# Nanobody design against a bacterial HTH arsR-type domain-containing protein

Target, the HTH arsR-type domain-containing protein: MRAFDVLGDPVRRRILELLAEGERTSGAVTEVITAEFGISQPAVSQHLRVLRDTGFATVRAEGTRRLYAVDAAPLREVDAWLDRFRTR

Starting nanobody, numbered sequentially: QVQLVETGGGLVQAGGSLRLSCAASGNISSIRIMGWFRQAPGKQRELVAAINRRGGAAYADSVKGRFTISRDNTKGSVYLQMNSLKPEDTAVYYCAAIALLARGVFGAYWGRGTQVTVSS

Predicted starting complex, target first:
Amino acid sequence: MRAFDVLGDPVRRRILELLAEGERTSGAVTEVITAEFGISQPAVSQHLRVLRDTGFATVRAEGTRRLYAVDAAPLREVDAWLDRFRTR
Amino acid sequence: QVQLVETGGGLVQAGGSLRLSCAASGNISSIRIMGWFRQAPGKQRELVAAINRRGGAAYADSVKGRFTISRDNTKGSVYLQMNSLKPEDTAVYYCAAIALLARGVFGAYWGRGTQVTVSS
């Protein structure tokens, strides 16, 4: 299951923590993450892309801004899928 | 934080059985999904089985009918009963957990692995 690999990365976990505090632009996320981890802006952008592609982060437009937010839907989907095989 | 420690690996003859155990410590109540992965030399790590808090479980096709995953939510432990073992089951087996630590805060944790070797 891809969720284990996605959520196992400490940078991606920290990004999700930031987004849990409130919606943020990619620039706001990048500023914090580059300062804390010492990685490049393109590396942060790649992490955001992974989170968006897997559904752990969502993006909405607000005027000219794009706001990222955390979403637990992929975890709930895996959990619900496993629950279908539950034996009583 | 969650820490995972695997035990129960070893050398076994083809057709034999082993039971792997994984003990979780730390924030056990936050753990939502636990699973077993394995990695053979020169191969990518693969999912073997996963289980949720309610006992819902899924398996890789290669192990269905031979392996059984179970968990004890109170102890924070997960188990893998491996029957009818084959040489192709030889791998390092890793325990893994996905935790929801707070609203919107996720973690995935891995043990250090335990070697399972199945001789013909």
């Amino acid at each position: 299951m891809r969720a284990f690999d996605v959520l196992g990365d400490p940078v991606r976990r920290r990004i999700l923590e930031l987004l849990a505090e409130g919606e943020r632009t990619s620039g706001a996320v990048t500023e914090v993450i580059t300062a804390e981890f010492g990685i490049s802006q393109p590396a942060v952008s790649q992490h955001l892309r992974v989170l968006r592609d897997t559904g752990f982060a969502t993006v909405r437009a607000e005027g000219t801004r794009r706001l990222y937010a955390v979403d637990a839907a992929p975890l709930r989907e895996v959990d619900a899928w496993l629950d279908r095989f539950r034996t009583r | 934080q969650v820490q995972l420690v695997e035990t129960g690996g070893g050398l076994v003859q083809a057709g034999g059985s082993l039971r792997l155990s994984c003990a979780a410590s730390g924030n056990i109540s936050s753990i939502r999904i636990m699973g077993w992965f394995r990695q053979a030399p020169g191969k990518q790590r693969e999912l073997v089985a996963a289980i949720n808090r309610r006992g819902g479980a899924a398996y890789a096709d290669s192990v269905k009918g031979r392996f059984t995953i179970s968990r004890d939510n109170t102890k924070g432990s997960v188990y893998l009963q491996m029957n009818s073992l084959k040489p192709e089951d030889t791998a390092v087996y890793y325990c893994a957990a996905i935790a929801l630590l707070a609203r919107g805060v996720f973690g995935a944790y891995w043990g250090r692995g335990t070697q399972v070797t199945v001789s013909s």

All structures and outcomes were predicted computationally, and binding was never measured.

## A57G+A97P+A108H

In CDR2, A57 grazed target L82 and F85. In CDR3, A97 brushed target F4, while A108 rested against target F4 and L7 and shared a backbone hydrogen bond with the latter. Predicted binding was weaker, so the starting design remained the incumbent. The nanobody shifted, leaving H108 only a faint contact with target E17. Losing the backbone bond may have contributed.

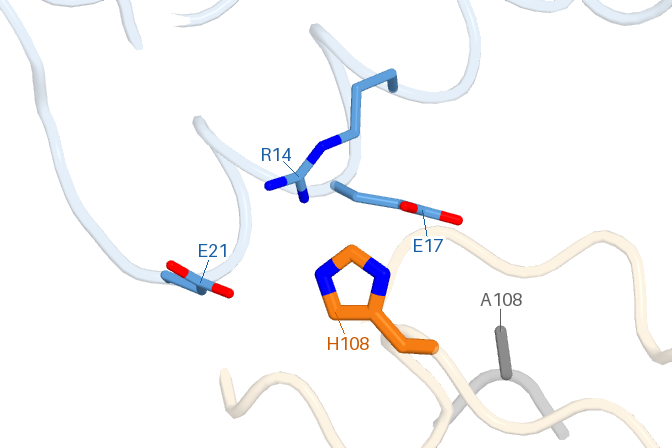
A108H near target R14, E17 and E21 (blue), with the old binder overlaid on the new pose, the old side chain gray and the new orange. These views use one predicted model apiece and draw its polar contacts as dashes; only those that persist from model to model count as bonds in the text.

## N52M+R54E+A96F

In CDR2, N52 hydrogen-bonded to the backbone of target D79, and R54 formed a salt bridge with target D83. CDR3's A96 contacted target F4. Predicted affinity decreased sharply, and no reliable binding mode emerged. Glutamate might repel target D83, although lost hydrogen bonding or crowding could also be responsible.

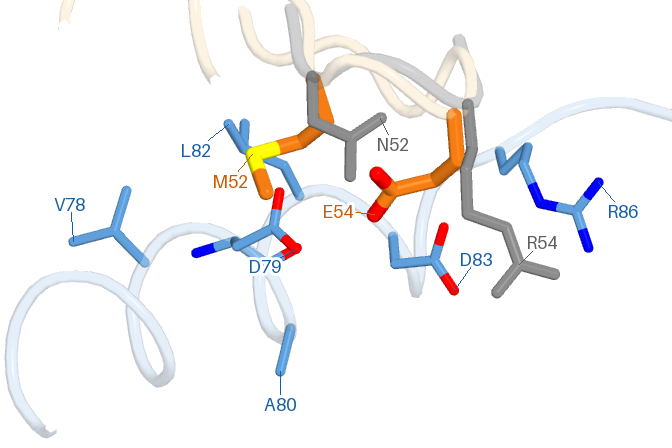
N52M+R54E overlaid on the incumbent's pose, near target D79 and D83.

## G35R

G35, in CDR1, lightly touched target F4. The mutation was predicted to destabilize the complex severely. Arginine's placement was uncertain, but a long, charged side chain probably cannot fit beside that aromatic ring.

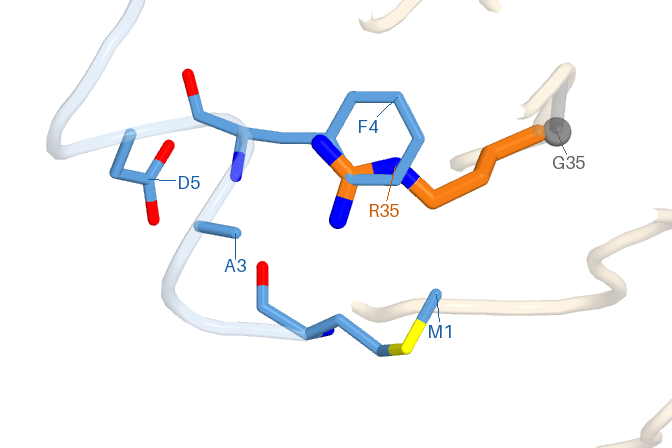
G35R overlaid on the incumbent's pose, near target F4.

## M34R+I51F+N52Q+G107R

M34 (CDR1), I51 (CDR2) and G107 (CDR3) made marginal contacts with target F4, L82 and L7, respectively, while N52 bonded to target D79. The modelled interface deteriorated greatly. Without a dependable structure, no single cause could be identified, though all four mutations added bulk.

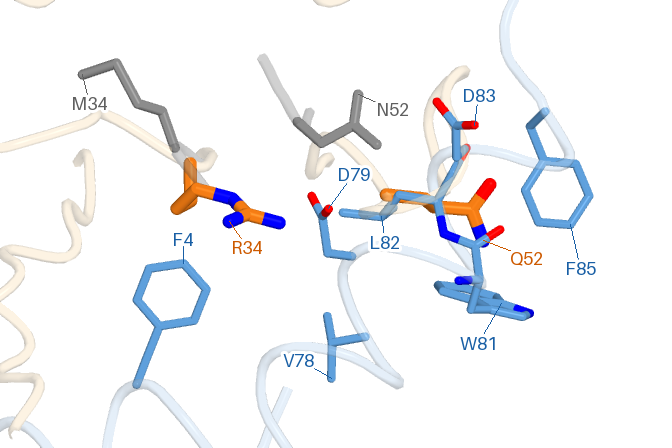
N52Q+M34R overlaid on the incumbent's pose, near target F4 and D79.

## I33L+A58K+G107S

CDR1's I33 nestled among target F4, V78 and L82, CDR2's A58 met target W81, and G107 skimmed target L7 and R13. This combination was predicted to weaken binding. L33 contacted target V78 and D79, K58 stayed against target W81, and S107 had no persistent partner. Leucine's different branching may have cost the contacts with target F4 and L82, but its effect was not isolated.

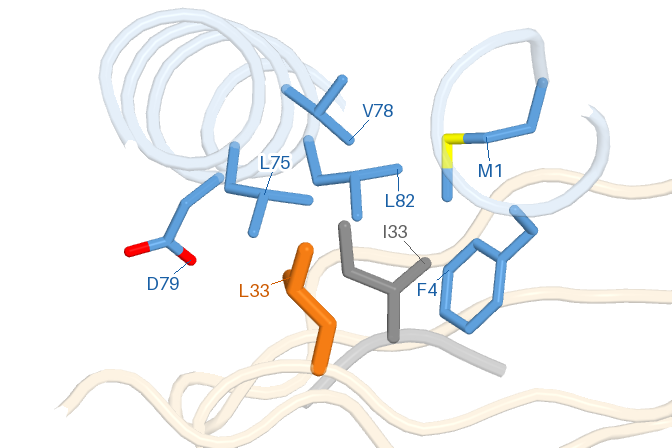
I33L near target F4, V78, D79 and L82.

## G55A+A58I+R103H

A58 lay against target W81, while G55 (CDR2) and R103 (CDR3) grazed target R86 and A20, respectively. Predicted affinity increased, and this design became the incumbent. I58 reached target W81, L82 and F85, and neighbouring binder A57 gained a backbone hydrogen bond with target F85. Fuller coverage of this hydrophobic patch plausibly helped, though the three mutations were only assessed together.

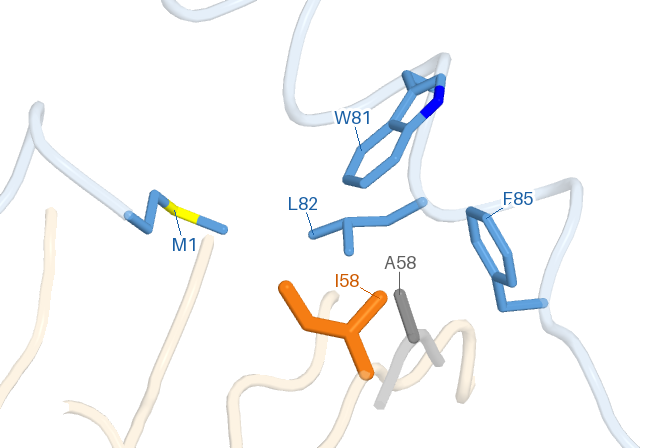
A58I near target W81, L82 and F85.

## A55Y

The newly installed A55 had only glancing contacts with target F85 and R86. With tyrosine, predicted binding was far weaker and the nanobody could not be placed reliably. Such light original contacts do not explain the loss, though the loop may not accommodate a large ring.

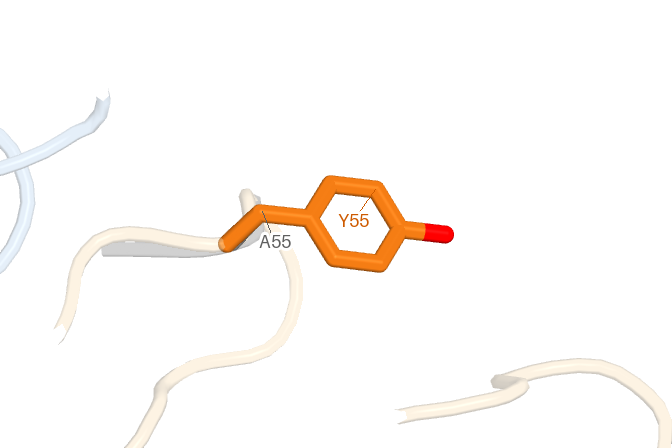
A55Y, with no target residue close enough to draw.

## I33Q

In the incumbent, I33 contacted target F4, D79 and L82. Glutamine was predicted to weaken binding greatly, leaving the geometry unresolved. A polar amide probably suits the hydrophobic surface of target F4 and L82 poorly.

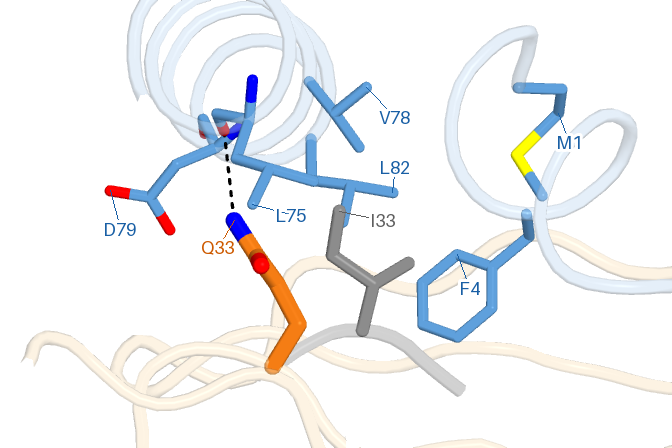
I33Q near target F4, D79 and L82.

## A55G+I58M+A102P+H103R

I58 covered target W81, L82 and F85. Binder A55 and H103 made only light contacts, and CDR3's A102 had no consistent partner. The modelled interface deteriorated. M58 retained target W81 and L82 but not F85. Also lost were binder A57's backbone bond to target F85 and framework R45's salt bridge with target D5, which may account for the decline.

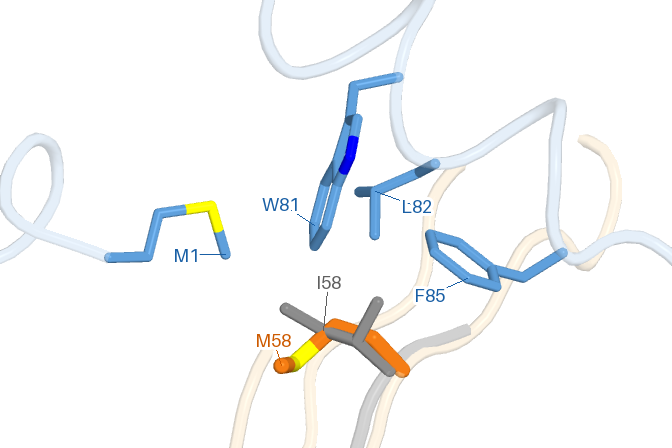
I58M near target W81, L82 and F85.

## I98S+G104A+F106L+A108P

Within CDR3, I98 contacted target A3, F4 and L75, G104 brushed target V70, F106 occupied a patch including target L7, L16 and F56, and A108 hydrogen-bonded to target L7 and R13. Predicted affinity decreased steeply, with no trustworthy arrangement of the chains. Serine removes hydrophobic surface and proline removes a backbone hydrogen-bond donor, and either might have mattered.

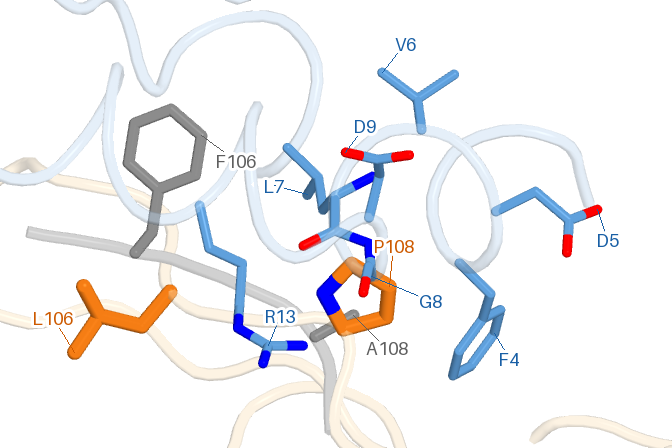
F106L+A108P overlaid on the incumbent's pose, near target L7 and R13.

## R32P+I33V+R54L+I58V

R32, in CDR1, formed a salt bridge with target D79, as did R54 with target D79 and D83. Both isoleucines leaned on target L82 and nearby residues. These mutations were predicted to destabilize the complex greatly. New contacts could not be assigned, but removing both arginines probably deprived the acidic patch of its charge partners.

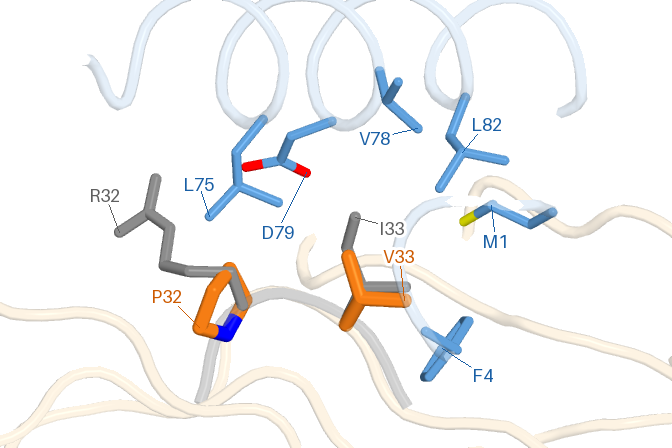
I33V+R32P overlaid on the incumbent's pose, near target F4, D79 and L82.

## I33T+A50I+A55M+L100N

I33 engaged target F4, D79 and L82, and CDR3's L100 met target R76. In CDR2, A50 skimmed target M1 and F4, and A55 target F85 and R86. Predicted binding was much weaker, and the orientation was uncertain. As with I33Q, polarity at binder position 33 may have hurt, although the other mutations confound the comparison.

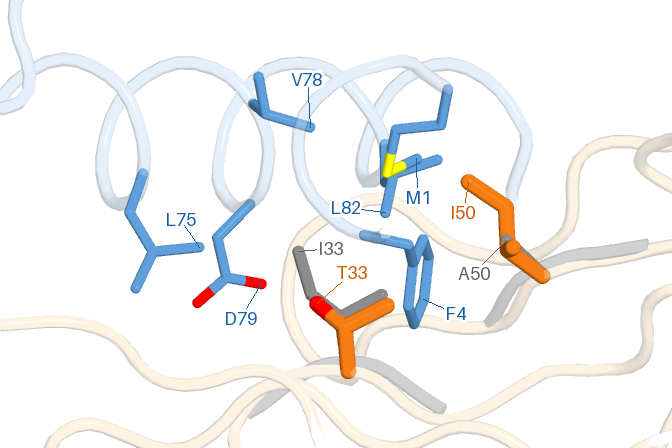
I33T+A50I overlaid on the incumbent's pose, near target M1, F4 and L82.

## A55G+I58M+H103R+F106L

F106 contacted target L7, L16, F56, D71, A72 and L75. I58 covered the patch around target W81, while binder A55 and H103 were peripheral. The modelled interface improved, making this the incumbent, with positions 55 and 103 restored to their starting residues.

L106 gave up target L16 and D71 but reached V70, and binder R32 and I33 both gained target L75. M58 contacted target W81 and L82, while binder A57 lost its backbone bond. The same three accompanying mutations had fared worse with A102P. This suggests that leucine fitted better at 106, although the absence of that proline could also matter.

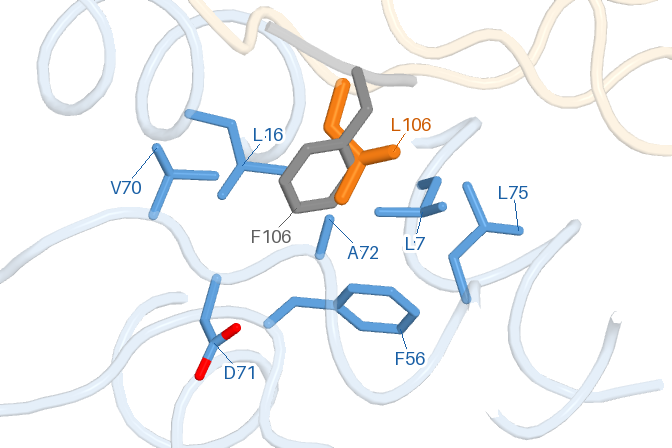
F106L near target L7, F56, V70 and L75.

## I33L+R54K+G56S+G107S

I33 now touched target F4, L75, V78 and L82, and R54 paired with target D79 and D83. G56 (CDR2) and G107 made slight contacts around target F85 and L7, respectively. A large decrease in predicted affinity followed, with no dependable pose. Leucine preserves hydrophobicity and lysine preserves charge, so side-chain shape or the glycines' backbone freedom may have been important.

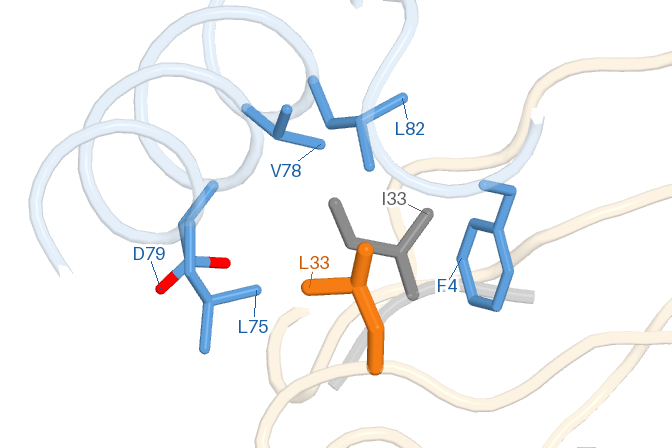
I33L near target F4, L75, V78 and L82.

## N52K

N52 hydrogen-bonded to target D79 and D83 and rested against target L82. The modelled interface deteriorated severely, and lysine's contacts could not be established. Despite the nearby negative charges, this site seems to need a short amide's hydrogen-bonding geometry more than a positive charge.

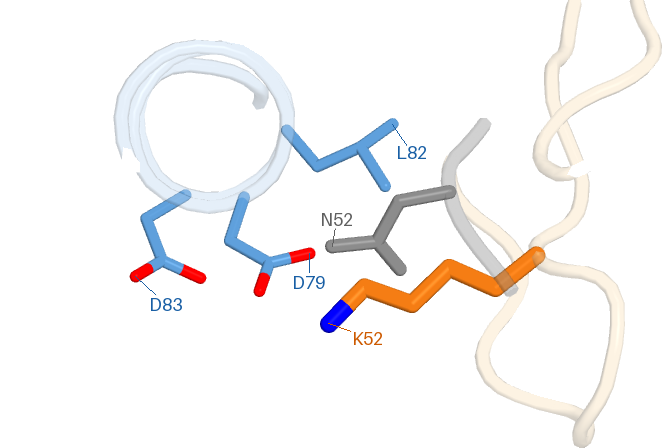
N52K near target D79, L82 and D83.

## A108T

A108 sat against target F4 and L7, with its backbone bonded to target L7 and R13. Threonine was predicted to weaken binding substantially. T108 kept only a packing contact with target L7, although binder V105 gained target A20. The branched side chain probably prevented the close approach that the backbone bonds require.

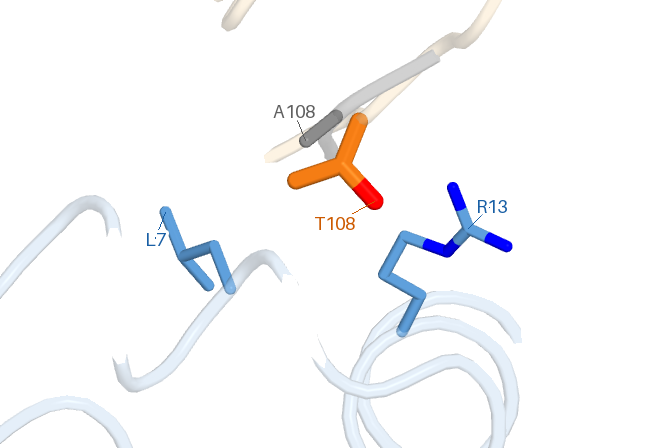
A108T near target L7 and R13, with the old binder overlaid on the new pose.

## A108G

The same alanine, touching target F4 and bonded to target L7 and R13, was changed to glycine. Predicted binding was stronger, and this design became the incumbent. G108 lost the contact with target F4 but kept both hydrogen bonds, while binder I98 gained target L7 and framework W110 gained target D5. Removing the methyl group likely let the surfaces settle closer, consistent with the poorer designs carrying threonine, histidine or proline here.

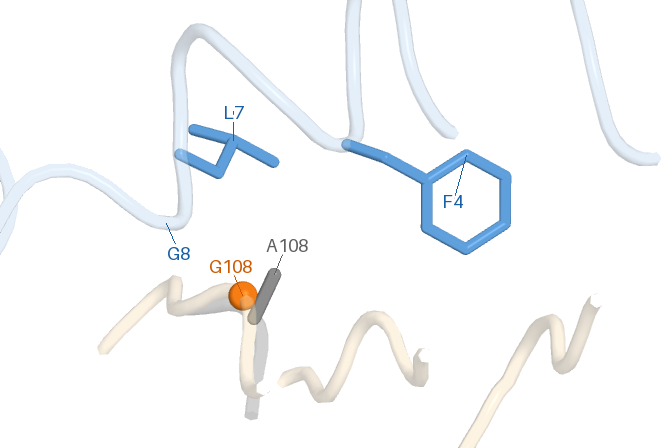
A108G near target F4, L7 and G8.

## G55A

G55 grazed target R86. Predicted affinity was essentially unchanged, and the incumbent was kept. A55 made the same faint contact, and binder R54 no longer sat near the like charge of target R86. A methyl group thus seemed tolerable here, hinting that it contributed little to G55A+A58I+R103H.

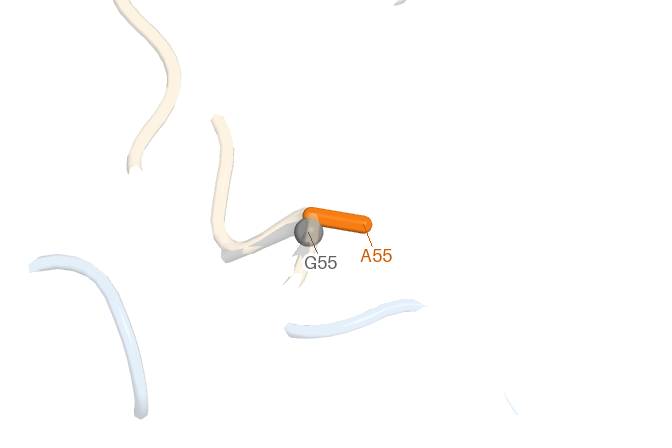
G55A, with no target residue close enough to draw.

## A58M+F106L+A108G

The best design overall carried these three mutations, and its confidently modelled interface was greatly improved over the start.

Final sequence: QVQLVETGGGLVQAGGSLRLSCAASGNISSIRIMGWFRQAPGKQRELVAAINRRGGAMYADSVKGRFTISRDNTKGSVYLQMNSLKPEDTAVYYCAAIALLARGVLGGYWGRGTQVTVSS

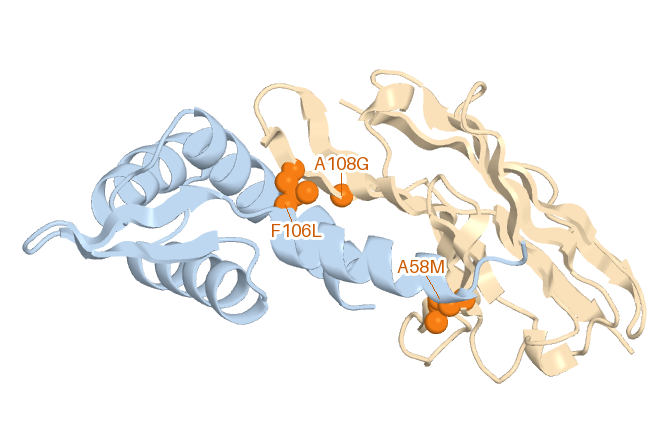
The final complex, with the target pale blue, the binder pale orange and A58M+F106L+A108G as orange spheres.

## What the predictions favor

The predictions favor hydrophobic coverage of target F4 and its neighbours by binder I33, F37, A96, I98 and W110. They also favor leucine at binder position 106, against target L7, F56 and V70, and methionine or isoleucine at 58, against target W81 and L82, though neither position was changed alone.

The preferred polar partners are binder N52 and R54 for the acidic patch at target D79 and D83, and framework R45 for target D5. Binder position 108 is best served by glycine, with its backbone bonded to target L7 and R13.

On the binder, the predictions argue against bulk at 35, 55 and 108, polarity at 33, and lysine at 52. Even conservative replacements of I33 or R54 deserve caution, since every design containing one was predicted to bind more weakly.